# Side-chain recognition between a minibinder and TusC

The binder covers a patch of Salmonella typhi TusC where a helix lies beside the C-terminal strand. The helix presents both charged and small nonpolar side chains, the strand offers hydrophobic groups and backbone available for hydrogen bonding, and a lysine near the N-terminus flanks the site.

Target sequence: MKRIAFVFSTAPHGSASGREGLDALLATSALTEALGVFFISDGVFQLLPGQKPDAVLARDYIATFKLFDLYDIDQCWICAASLRERGLENVNFVVNATPLEPVALRRELGNYDVILRF

Starting binder sequence: MEEKYQKILDQAKNEDEKEDLQAMLIAIGYIYEKFEREEGAGKPPNLEYDKDKGWIRLELSDGSVEEVARNPSNPRVATYRRIR

A model of the two together, with the target as the first chain:
């Protein structure tokens, strides 16, 4: 089975990509453990508590990221540079994502065969 | 939908390409199965694959289109987007 990276790179506002990516991730986690989750660029906003993407979506899906523990998703990374650029270094996120600098992030992504960007 | 998945997989030239397509189909196939269950007995969504352009598209019954497309400069990368 190929290892699949799910990369969230867009904000929850103005796009349904984060919701669709989360749905695909949770469904895939039921089929394999060979997956990893990455939050980069504006995708770091997906993890902020209290996000309300109601301009594009009918419901608040951000709280659903809390289900990672229930689905045994433990390979979860976030770009430290993206956090610094956005002033989010001291924010408590809804999931435990390990911060990595961009070089380390690219190295970790190299362990994956397919990269799906949302 | 199972038949359309198999037609897409049959276009792979080797096992490596087949595994890549399976990963893409897993990502977009969940959206199709979720939509089909919610639609009930309505017309099923349309799944289309363009091997030359490197994308898989799912057209939902409301006319919206979801896409997963390979980056030609980095073929390990496929990007999801709503295109209609």
């Amino acid at each position: 089975m190929k290892r699949i990276a799910f990369v969230f790179s867009t904000a929850p506002h103005g796009s349904a990509s984060g919701r669709e990516g989360l749905d695909a991730l949770l469904a895939t986690s039921a089929l394999t453990e060979a997956l990893g989750v990455f939050f980069i660029s504006d995708g770091v906003f997906q993890l902020l508590p209290g996000q309300k993407p109601d301009a594009v979506l009918a419901r608040d899906y951000i709280a659903t990221f809390k289900l990672f523990d229930l689905y045994d998703i433990d390979q979860c990374w976030i770009c430290a540079a993206s956090l610094r650029e956005r002033g989010l270094e001291n924010v408590n996120f809804v999931v435990n994502a390990t911060p990595l600098e961009p070089v380390a992030l690219r190295r970790e992504l190299g362990n994956y065969d397919v990269i799906l960007r949302f | 939908m199972e038949e359309k998945y198999q037609k897409i997989l049959d276009q792979a030239k080797n096992e490596d390409e087949k595994e890549d397509l399976q990963a893409m189909l897993i990502a977009i196939g969940y959206i199709y199965e979720k939509f089909e269950r919610e639609e009930g007995a309505g017309k099923p969504p349309n799944l289309e694959y363009d091997k030359d352009k490197g994308w898989i598209r799912l057209e939902l019954s409301d006319g919206s289109v979801e896409e997963v497309a390979r980056n030609p400069s980095n073929p390990r990368v496929a990007t999801y987007r709503r295109i209609r």

The 84-residue minibinder meets this surface mainly through its second helix, its fourth strand and the loop leading into that strand. All structures and binding effects described here are computed, not measured in a laboratory. The mutants form a ranked series, each made from and compared with the best design so far, called the reference.

Mutant 1. As for Asp16Glu, the binder is predicted to end up binding worse. In the reference, Asp16 of the second helix holds target Lys2 through a salt bridge and a backbone hydrogen bond. Glutamate keeps the charge and adds one methylene, which suggests that reach or local geometry matters here. The mutant cannot be placed reliably on the target, however, so its contacts are unknown.

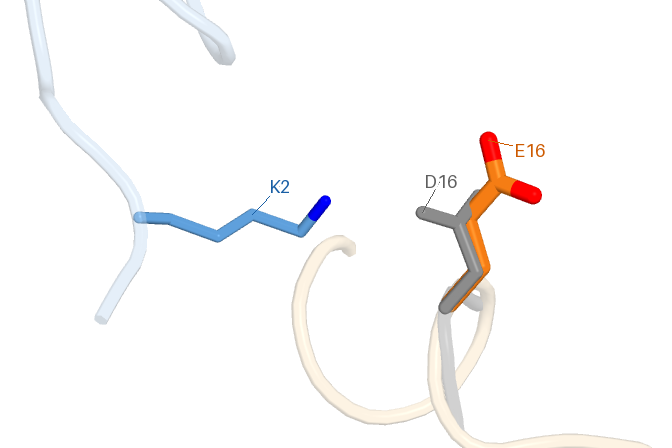
Asp16Glu beside target Lys2, with the old side chain in gray, the new one in orange and the target in blue. Dashes in these pictures mark polar contacts in a single prediction; some don't hold up in repeat predictions, and the text doesn't count them.

Mutant 2. Binding is evaluated for Thr79Tyr, which is predicted to hurt it. Thr79, on the binder's fourth strand, only grazes target Arg117, but both of its neighbours form backbone hydrogen bonds with that residue. A bulky ring may disturb this pairing, although the mutant yields no dependable pose to confirm it. The starting design remains the reference.

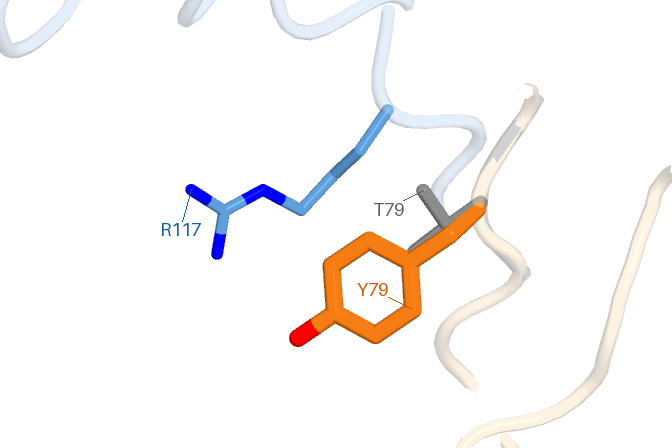
Thr79Tyr beside target Arg117.

Mutant 3. Computed for Tyr30Ser: tighter binding to the target. Tyr30, on the binder's second helix, lies against target Asp23 and Ala27. Serine keeps the Asp23 contact, rests on target Ala24 and forms a hydrogen bond to its backbone. A short polar side chain plausibly lets the two helices fit more closely, and Ser30 is carried forward.

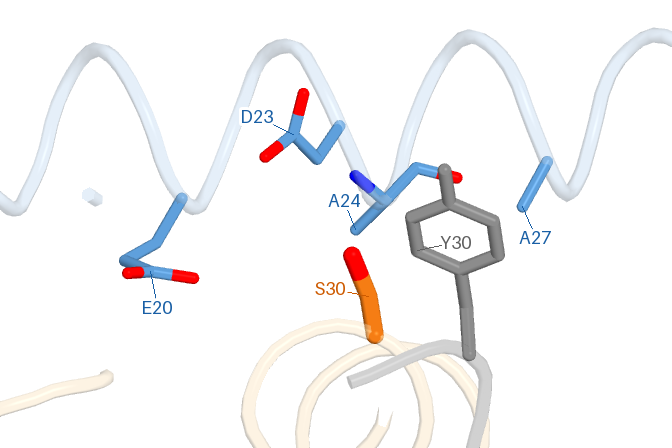
Tyr30Ser with target Glu20, Asp23, Ala24 and Ala27.

Mutant 4. Ser30Gly is worth a look, because it greatly impairs modelled binding. Glycine removes the side chain that meets target Asp23 and Ala24, and no trustworthy binding arrangement remains. Lost packing and a more flexible helix are both reasonable explanations. The reference keeps serine.

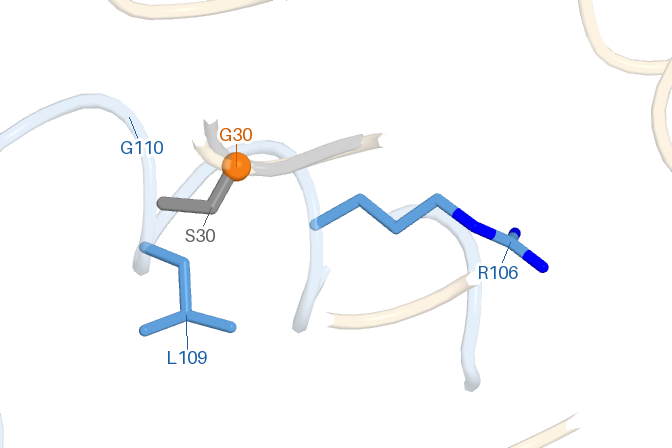
Ser30Gly, with the old binder laid onto the new pose, near target Arg106, Leu109 and Gly110.

Mutant 5. From what the model says, Ala27Pro together with Ile31Val likely enhances binding by a large margin. Both edits lie in the binder's second helix and keep their partners: position 27 rests on target Phe118 and position 31 on target Glu20. Binder Ser30 meanwhile loses its contact with target Asp23. These contacts do not explain the gain. Proline usually strains or bends a helix, and a small change of shape might suit this surface, but neither edit can be credited alone. Both enter the reference.

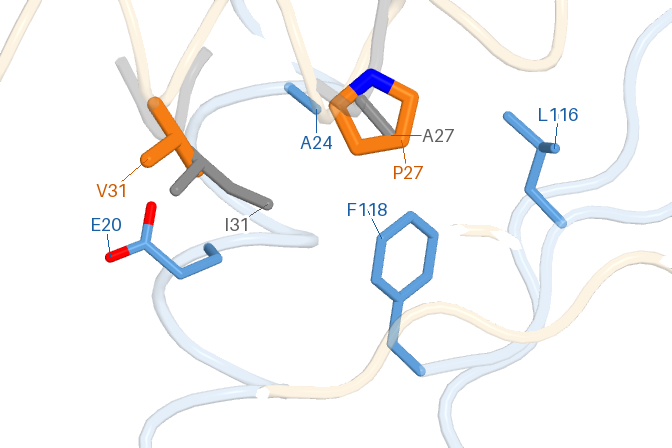
Ala27Pro and Ile31Val with target Glu20, Ala24, Leu116 and Phe118.

Mutant 6. As for Ser30Trp with Arg37Gln, the binder ends up with far worse predicted binding. Tryptophan exchanges serine's contact with target Ala24 for packing and a hydrogen bond at target Asp23. Position 37, farther along the same helix, makes no lasting contact in either form. Binder Lys34 loses its salt bridges to target Glu20 and Asp23, binder Glu66 comes near the like charge of Glu20, and hydrogen bonding at target Lys2 rearranges. The indole may crowd out Lys34, though the effects of the two edits cannot be separated. Neither is kept.

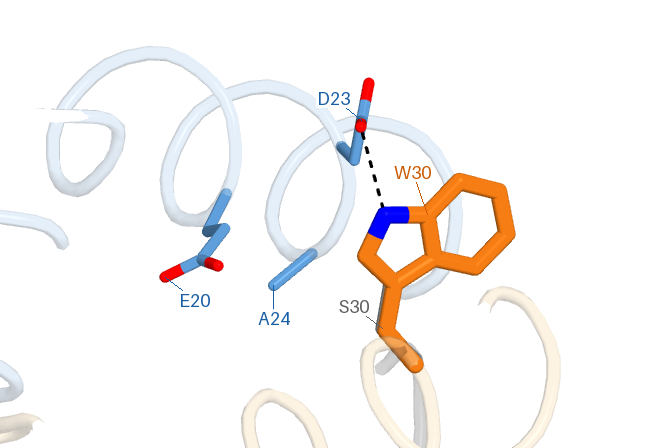
Ser30Trp with target Glu20, Asp23 and Ala24.

Mutant 7. Binding is evaluated for Ser30Tyr, which hurts it slightly in the prediction. The restored tyrosine touches target Ala27 as well as Ala24. Elsewhere, binder Thr79 settles against target Arg117, while binder Ala23 leaves target Ile4. The ring seems to be accommodated at a small cost to the fit along the helix, and Ser30 stays.

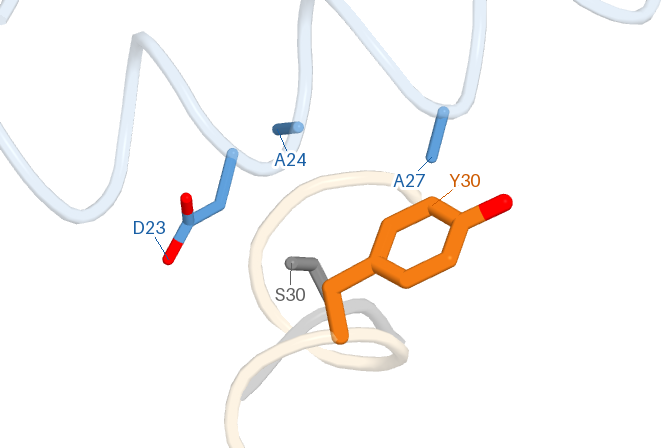
Ser30Tyr with target Asp23, Ala24 and Ala27.

Mutant 8. Computed for Arg76Leu with Tyr80Phe: much weaker binding to the target. In the reference, Arg76 reaches from the binder's loop to hydrogen-bond with the backbone of target Leu109 and Tyr112, and its own backbone pairs with target Ile115. Tyr80, on the fourth strand, lies against target Ser17, Glu20 and Phe118 and pairs with the backbone of Arg117. The edits remove polar groups from both ends of this segment. With no reliable pose for the mutant, the loss cannot be divided between them, and neither is retained.

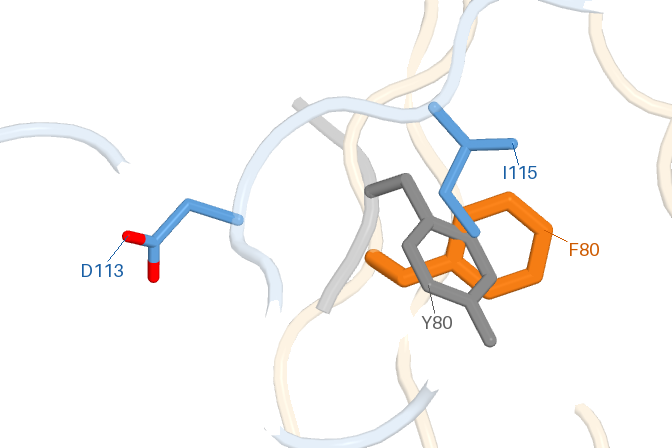
Tyr80Phe, with the old binder laid onto the new pose, near target Asp113 and Ile115.

Mutant 9. Asp20Tyr deserves a look, because it is predicted to impair binding. Asp20, on the binder's second helix, forms a salt bridge with target Lys2, whereas tyrosine finds no stable partner and the binder shifts. Binder Asp16 releases Lys2 and binder Glu19 takes up a salt bridge with it. Binder Ala23 moves from target Val114 to Lys2, and binder Met24 meets target Ile4. The cost may come from accommodating the ring as much as from losing the charge. The reference is unchanged.

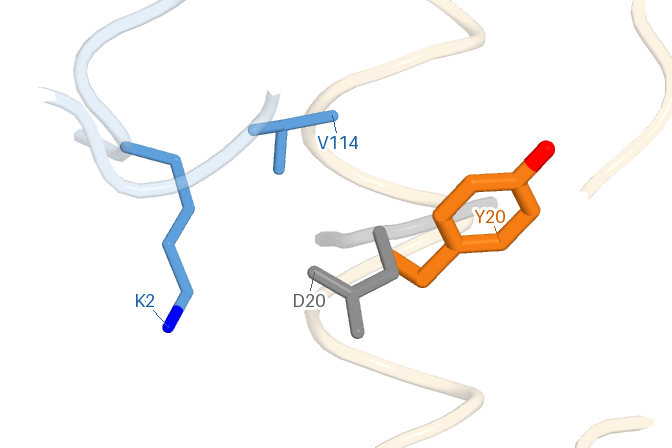
Asp20Tyr with target Lys2 and Val114.

Mutant 10. According to the model, Tyr80Phe alone likely has little effect on binding. Phenylalanine loses the contact with target Ser17 but preserves the packing against Glu20 and Phe118 and the backbone bond to Arg117. Nearby, binder Lys34 gives up its salt bridge to target Glu20, and binder Glu66 approaches that acid. The hydroxyl appears dispensable in this setting, so the loss in mutant 8 points to Arg76Leu or to the combination. Tyr80 stays in the reference.

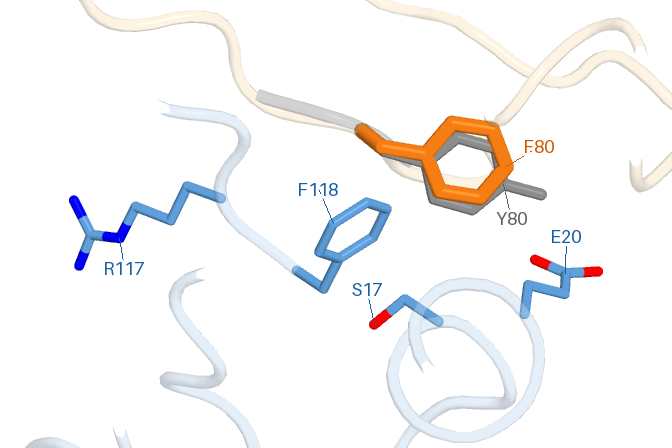
Tyr80Phe with target Ser17, Glu20, Arg117 and Phe118.

Mutant 11. As for Glu66Tyr, the binder is expected to end up binding better. Glu66, on the third strand, has no persistent contact in the reference, and tyrosine only brushes target Glu20. That glutamate, however, gains a hydrogen bond from binder Tyr80 while losing its salt bridge with binder Lys34. The benefit is probably indirect: removing a nearby negative charge may ease repulsion and let Glu20 settle against the Tyr80 hydroxyl. Tyr66 joins the reference.

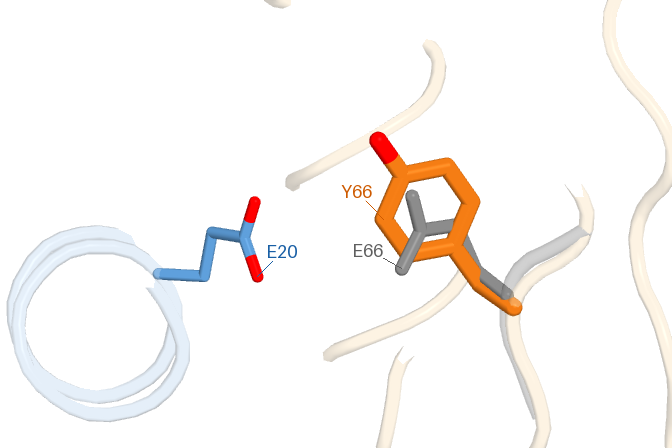
Glu66Tyr beside target Glu20.

Mutant 12. Binding is evaluated for Asp20Leu, which is predicted neither to help nor to hurt appreciably. Leucine gives up the salt bridge to target Lys2 and lightly touches target Val114. Binder Asp16 and Glu19 also lose their Lys2 contacts, but Glu19 engages target Met1 and binder Val77 meets target Arg117. These new contacts may compensate, and lost salt bridges alone seem unlikely to explain the result with tyrosine at this position. The reference retains Asp20.

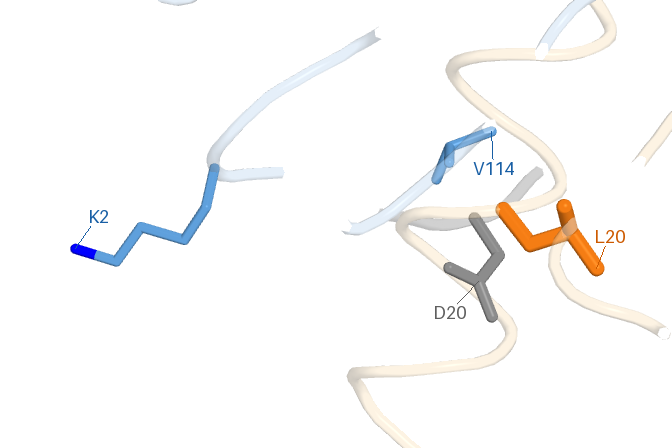
Asp20Leu with target Lys2 and Val114.

Mutant 13. Computed for Ser30His with Arg76Leu: weaker binding to the target. Histidine extends serine's contact with target Ala24 to Ala27. Leucine preserves the backbone pairing with target Ile115 but cannot donate arginine's hydrogen bonds to Leu109 and Tyr112. Binder Ala23 also leaves target Ile4, and binder Lys34 loses its salt bridge to target Asp23. Added bulk at position 30 and lost bonds at position 76 could both contribute, and neither edit is kept.

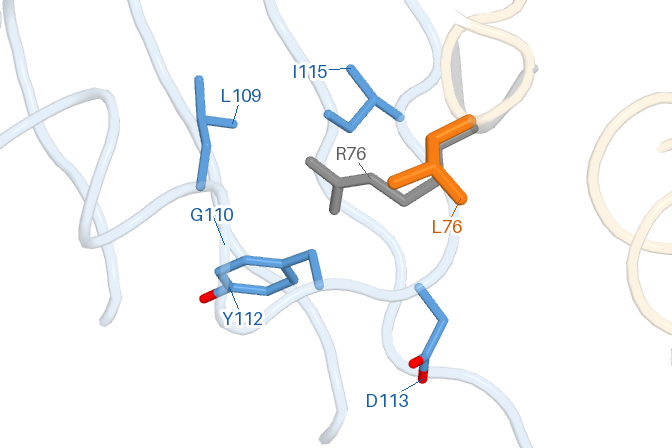
Arg76Leu with target Leu109, Gly110, Tyr112, Asp113 and Ile115.

Mutant 14. Tyr80Phe is worth another look, because with Tyr66 present it impairs predicted binding. The ring still rests on target Glu20 and Phe118, and the backbone still pairs with Arg117, but the hydrogen bond to Glu20 disappears. Binder Lys34 regains its salt bridge to Glu20 and binder Ile26 meets target Ala24, apparently without making up the difference. Comparison with mutant 10 suggests that the hydroxyl matters once it has a partner. Tyr80 is retained.

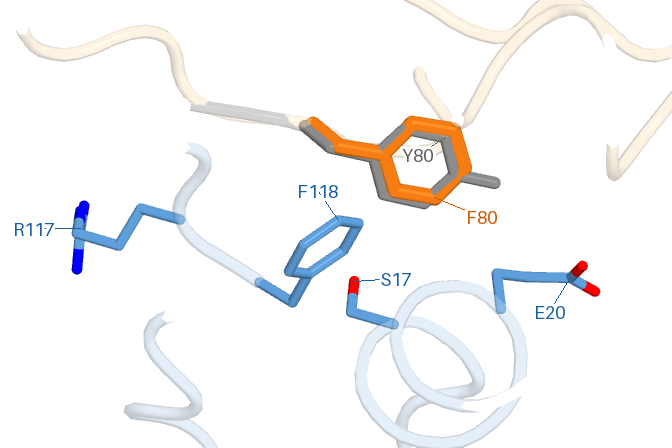
Tyr80Phe among target Ser17, Glu20, Arg117 and Phe118.

The best design of the series is mutant 11, which carries Ala27Pro, Tyr30Ser, Ile31Val and Glu66Tyr. Its interface is modelled with confidence, and its predicted binding is far better than that of the starting design.

Final binder sequence: MEEKYQKILDQAKNEDEKEDLQAMLIPIGSVYEKFEREEGAGKPPNLEYDKDKGWIRLELSDGSVYEVARNPSNPRVATYRRIR

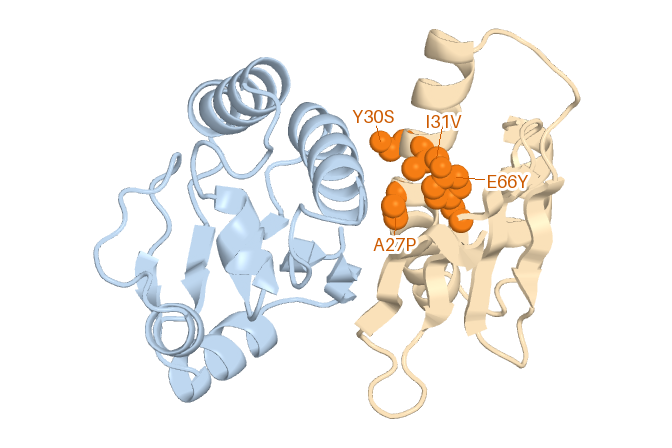
The whole final complex, with the target in pale blue, the binder in pale orange and side chains that differ from the start as orange spheres.

Along the target strand, the predictions favor backbone pairing of binder positions 76, 78 and 80 with Ile115 and Arg117. Arginine at 76 adds hydrogen bonds to the target backbone and appears worth keeping, although it is never replaced alone. Position 80 suits an aromatic ring against target Glu20 and Phe118, preferably tyrosine when tyrosine also replaces the acid at 66. Tyrosine at 79 is disfavored.

Along the binder helix, the predictions favor compact side chains: Pro27 and Val31 as a pair against target Phe118 and Glu20, and serine at 30 against target Ala24, with binder Lys34 reaching target Asp23. Glycine at 30 is best avoided, and every mutant that puts a ring there falls behind serine. Near target Lys2, aspartate is preferred to glutamate at binder position 16, while position 20 accepts aspartate or leucine but fares worse with tyrosine.